The target is a transglycosylase-like protein with an SLT domain from Pseudorhodoferax soli.

Target sequence: MYGIALQESQLTIGRTALPYPWTLNVGGRPERHRDAQAARAALRRYLRAGLTNVDCGPMQVNWRWHQDRLQTVERALDPYINLDVGAQLLADLRRTHGDWRLAIQLYHAGNLNTAERRGRAQRYLASVERRLQRHGHTLAAAIAEQSDGPGARRV

Starting nanobody, numbered sequentially like the target: QVQLQESGGGLVQAGSSLRLACAATGSTISNYMMGWYRQAPGKQRGMVAIITSSGYTLYADSVKGRFTISRDNAKNTVYLQMNSLKPEDTATYYCHASRFIGSGSAPPGDNYWGQGTQVTVSS

All structures and effects on binding here are computed estimates that no experiment has tested.

## Round 1: G102R+S105T

How is predicted binding affected by G102R+S105T? Negatively. In the binder's CDR3, S105 hydrogen-bonds with the target's Q60, N62 and H66 and packs against its Y107, whereas threonine only grazes this area. The new R102 rests on target W65, but binder R45 loses its hydrogen bond to target R95. Neither substitution can be blamed alone, and the starting design remains the template for further changes.

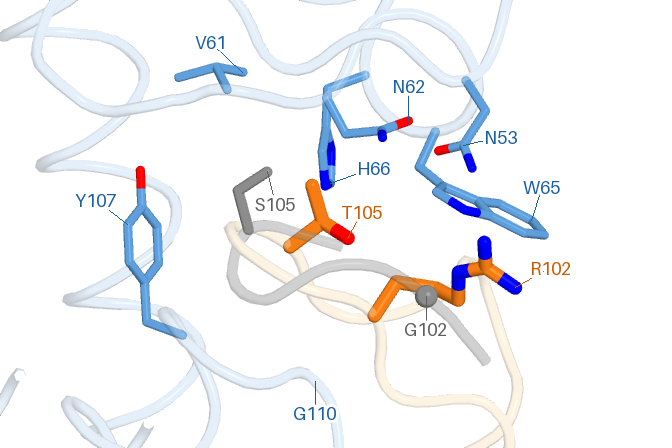
G102R+S105T near target N62, W65, H66 and Y107, with old side chains gray, new ones orange and target residues blue. Each close-up shows one of several predicted models, with close polar atoms joined by dashes; some don't hold up in repeat predictions, and the text doesn't count them.

## Round 2: S105N

Is complex formation favored or disfavored by S105N? Neither; the prediction is about the same. Asparagine also gives up serine's hydrogen bonds and packing, while binder H96 gains a contact with target T96. Those serine bonds therefore seem dispensable, or at least replaceable. The template stays.

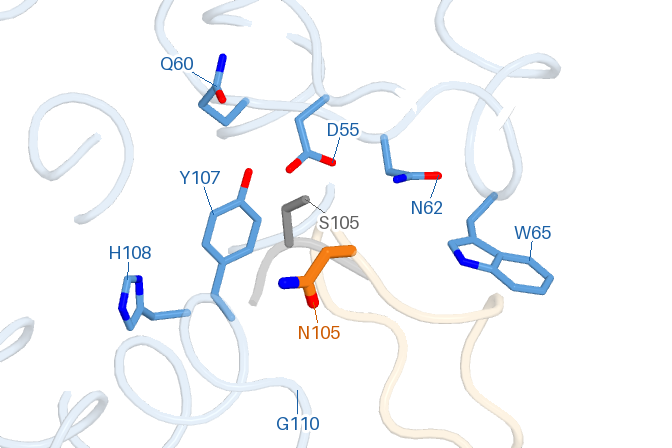
S105N among target Q60, N62, W65 and Y107.

## Round 3: Y56D

Would a Y56D variant be expected to bind better or worse than the template? Much worse. Y56, in CDR2, lies against target R118, and with aspartate no reliable complex emerges. An aromatic ring offers arginine a broad surface, which a short acid probably cannot replace despite its complementary charge.

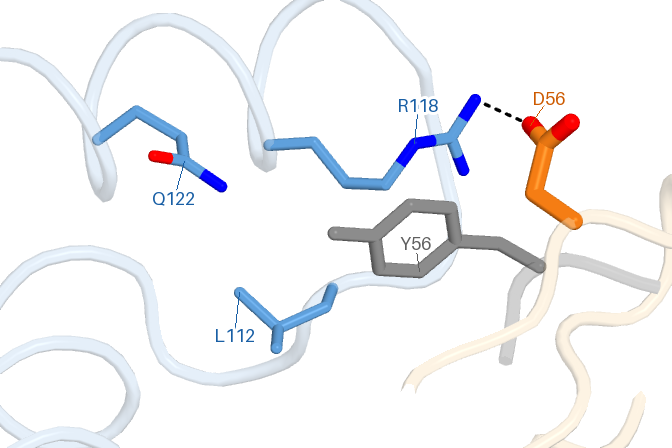
Y56D beside target L112, R118 and Q122.

## Round 4: Y56Q+S105D

What does Y56Q+S105D do to modeled binding? It impairs it severely, leaving the binder's placement uncertain. Glutamine removes the ring from target R118, and aspartate puts a charge where serine bonded to the target's backbone. Losing the ring might be enough, as round 3 suggests, but the two effects are not separated.

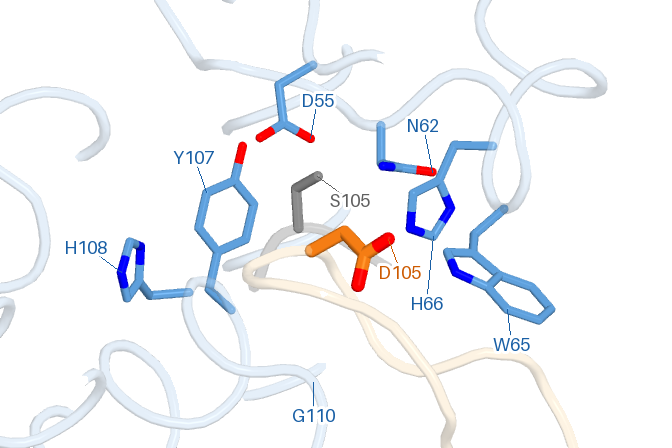
S105D near target D55, N62, H66 and Y107.

## Round 5: F100N+I101G

Does F100N+I101G improve predicted binding? No, it is roughly neutral. Binder F100 packs against target G110, and I101 just brushes target W65. Their replacements make only light contact around target N111. These two bulky CDR3 side chains apparently contribute little in this design, and the template is unchanged.

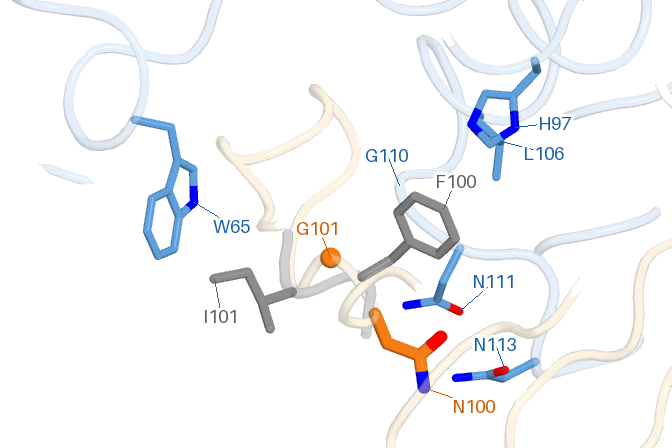
F100N+I101G near target W65, G110, N111 and N113.

## Round 6: P107V+N111P

Is P107V+N111P likely to make the binder stickier? No, it is predicted to be far less sticky, with no dependable binding arrangement. In the template, P107 sits against target W65, and the binder's N111 skims target T96. Proline restricts the backbone, so removing one and adding another may reshape CDR3.

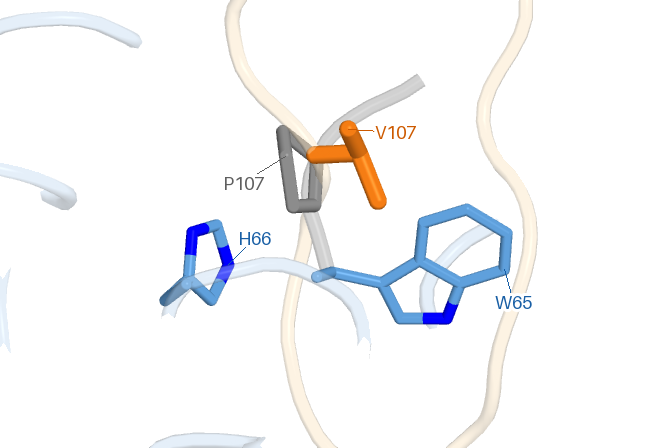
P107V beside target W65 and H66.

## Round 7: I50L+T52L

How does I50L+T52L affect computed binding? Very negatively. These CDR2 residues meet two target leucines, I50 against L102 and T52 against L112. Although leucine seems chemically suited to such neighbors, the model cannot place the variant with confidence. Side-chain shape may matter more here than hydrophobicity alone.

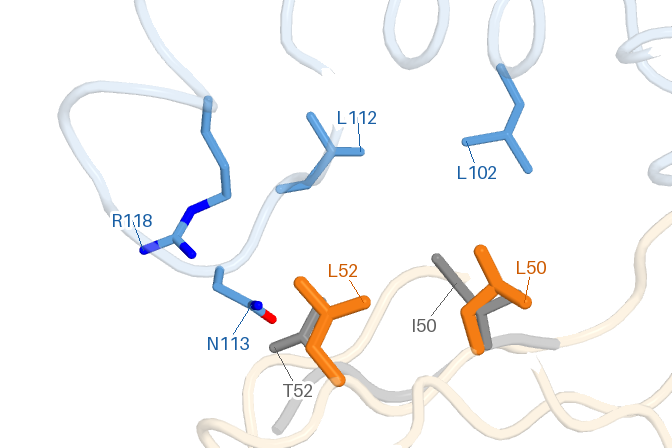
I50L+T52L near target L102, L112, N113 and R118.

## Round 8: S103F+P107Y

Does the model favor or disfavor complex formation with S103F+P107Y? It strongly disfavors it and finds no convincing fit. Binder S103 has only glancing contact with target N62, Y107 and G110, while P107 packs on target W65. Two large aromatic rings may crowd this part of CDR3, and the proline is again lost.

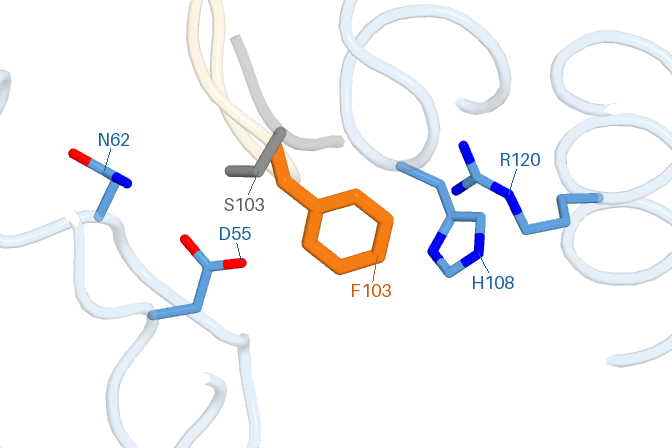
S103F among target D55, N62, H108 and R120.

## Round 9: S103G

Should an S103G variant bind better or worse than the template? Better, the model predicts. In place of serine's faint contacts, glycine makes a backbone hydrogen bond to target H66, and binder M47 gains packing against target L102. Glycine's flexibility and lack of a side chain plausibly let the loop settle differently. This design becomes the template.

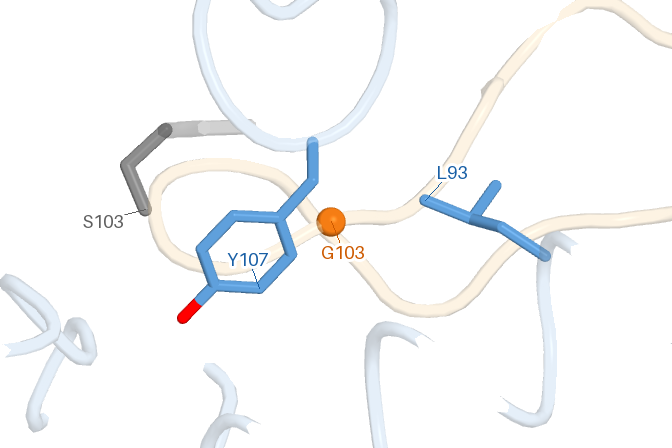
S103G, with the old binder laid onto the new pose, near target L93 and Y107.

## Round 10: N111L

What is the predicted effect of N111L? It impairs binding greatly. The binder's N111, in CDR3, only grazes target T96, and leucine keeps no consistent contact. Binder S53 even gains a hydrogen bond to target N113. The contacts do not explain so large a drop, though asparagine might support the loop's shape.

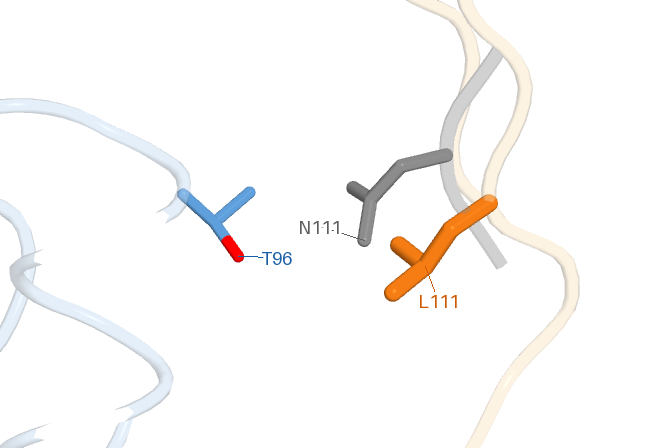
N111L beside target T96.

## Round 11: M33S+S53Q

Does M33S+S53Q improve modeled binding? No, it makes it worse. M33, in CDR1, lightly touches target H97 and L106, a contact serine does not sustain. At CDR2 position 53, serine and glutamine both just reach target N113. Binder I50 and T52 also lose their packing on target L102 and L112, which may account for the decline.

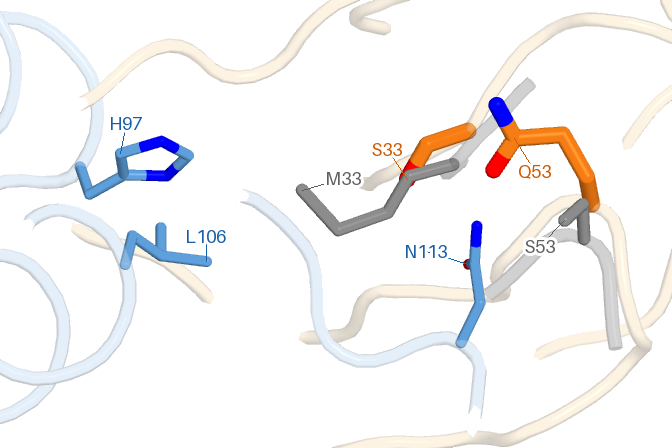
M33S+S53Q near target H97, L106 and N113.

## Round 12: S105W+P107E

Is S105W+P107E expected to make the binder stickier? No, far less sticky. In this template, S105 sits loosely by target D55, Q60, N62 and W65, and P107 still packs on W65. The variant yields no trustworthy complex. Tryptophan may be too bulky, or glutamate a poor replacement for proline against an aromatic ring.

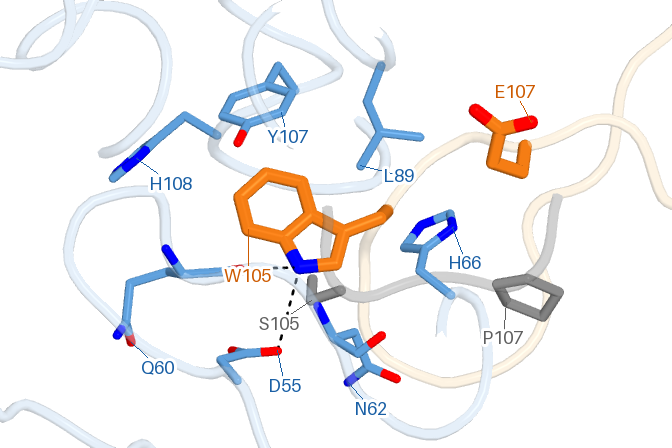
S105W+P107E near target Q60, N62, H66 and Y107.

## Round 13: T52I

How is predicted binding affected by T52I? Very negatively. Threonine packs against target L112, and with isoleucine the binding mode becomes uncertain. Both branch close to the backbone, but isoleucine is larger and lacks the hydroxyl. Together with round 7, this suggests that the position needs something small or partly polar.

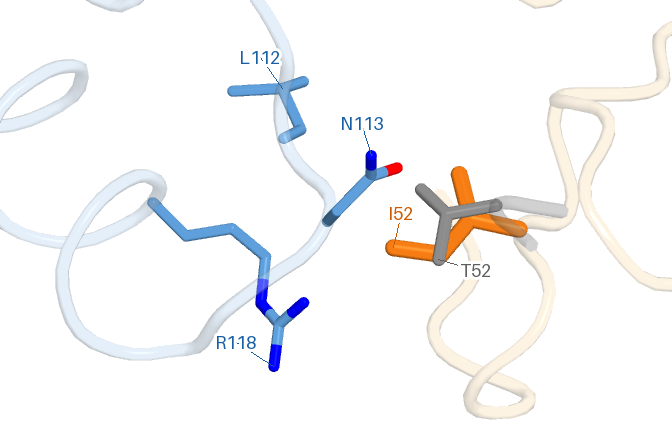
T52I beside target L112, N113 and R118.

## Round 14: L58E+G103A

Is complex formation favored or disfavored by L58E+G103A? Strongly disfavored, according to the model. At CDR2 position 58, leucine and glutamate both merely brush target L102 and Q105. Alanine loses G103's hydrogen bond to target H66, and binder M47 comes off target L102. Both gains of round 9 thus disappear, hinting that even a methyl group is unwelcome at 103, although the new charge at 58 could contribute.

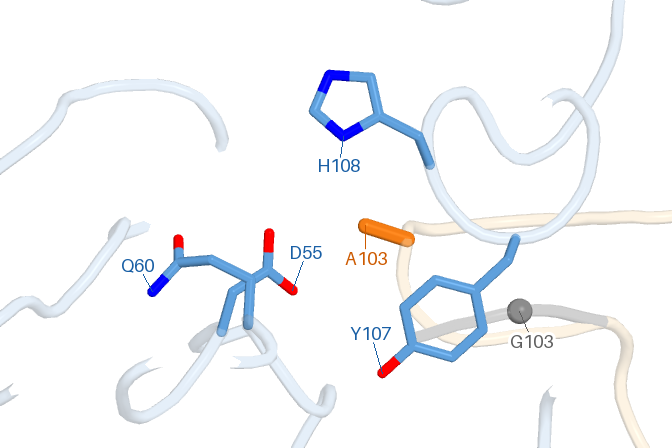
G103A, with the old binder laid onto the new pose, near target D55, Q60, Y107 and H108.

## Round 15: Y56G

Would a Y56G variant be predicted to bind better or worse than the template? Much worse. Glycine leaves no side chain to lie against target R118, and no well-defined complex results. With the aspartate and glutamine variants, this points to tyrosine's ring as an important anchor.

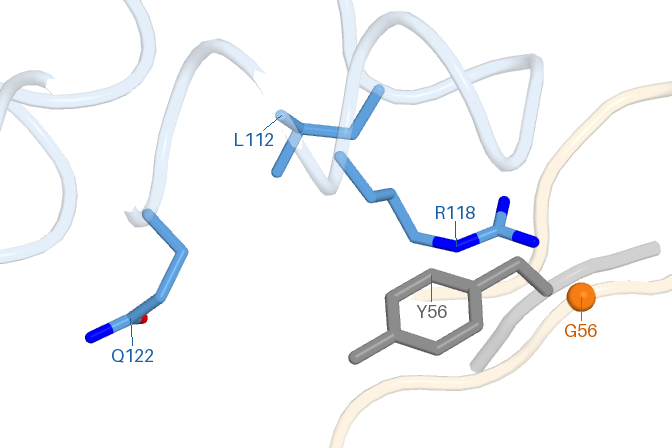
Y56G beside target L112, R118 and Q122.

## Round 16: I101H+P108D

What does I101H+P108D do to computed binding? It improves it. In this template, I101 packs against target L106; histidine keeps that contact and adds the target's N111. D108 trades proline's packing on target W65 for a salt bridge with target R69, though it also lies near the like-charged target D68. Binder M47 and I50 lose their packing on target L102. The new contacts seem to outweigh these costs, but neither substitution can be credited alone. Both are kept.

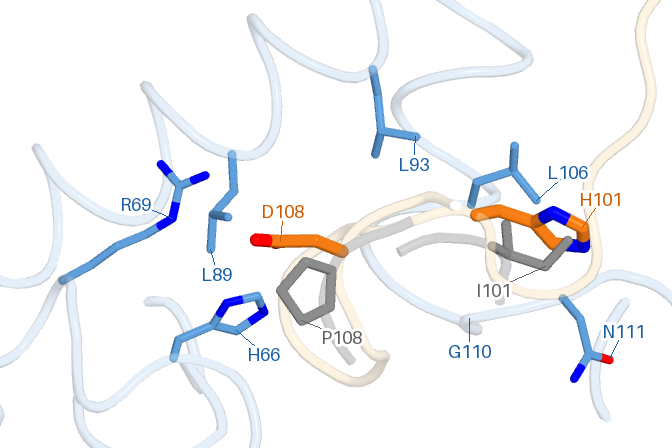
I101H+P108D near target H66, R69, L106 and N111.

## What the target wants

The best design carries I101H+S103G+P108D. It forms a confidently modeled complex and is predicted to bind far better than the starting nanobody.

Final sequence: QVQLQESGGGLVQAGSSLRLACAATGSTISNYMMGWYRQAPGKQRGMVAIITSSGYTLYADSVKGRFTISRDNAKNTVYLQMNSLKPEDTATYYCHASRFHGGGSAPDGDNYWGQGTQVTVSS

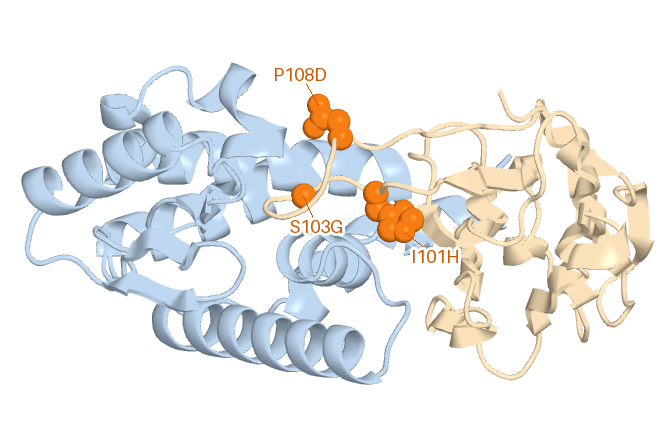
The whole final complex, with the target pale blue, the binder pale orange and side chains that differ from the start as orange spheres.

In CDR2, the predictions favor an aromatic Y56 against target R118 and a small T52 against target L112, with S54 hydrogen-bonding to target N113.

In CDR3, they favor glycine at 103 and a compact stretch that binds through backbone hydrogen bonds: G103 and A106 to target H66, G104 to target N62 and Y107, and S105 to the backbone of target H108. Around it, the favored combination has P107 on target W65, a ring-bearing but polar H101 on target L106 and N111, and an acidic D108 facing target R69.

The framework also carries the modeled interface, though these positions were never varied. Binder Y37 and M47 hydrogen-bond to target H97, Q44 bonds to target R94, and W113 joins CDR3's H96 in packing on target T96.

The predictions argue against removing the ring at binder position 56, putting larger hydrophobic residues at 52, or replacing the binder's N111 with leucine. They also disfavor bulky aromatics at 103 or 105 and the loss of P107, although those changes were only tried in pairs.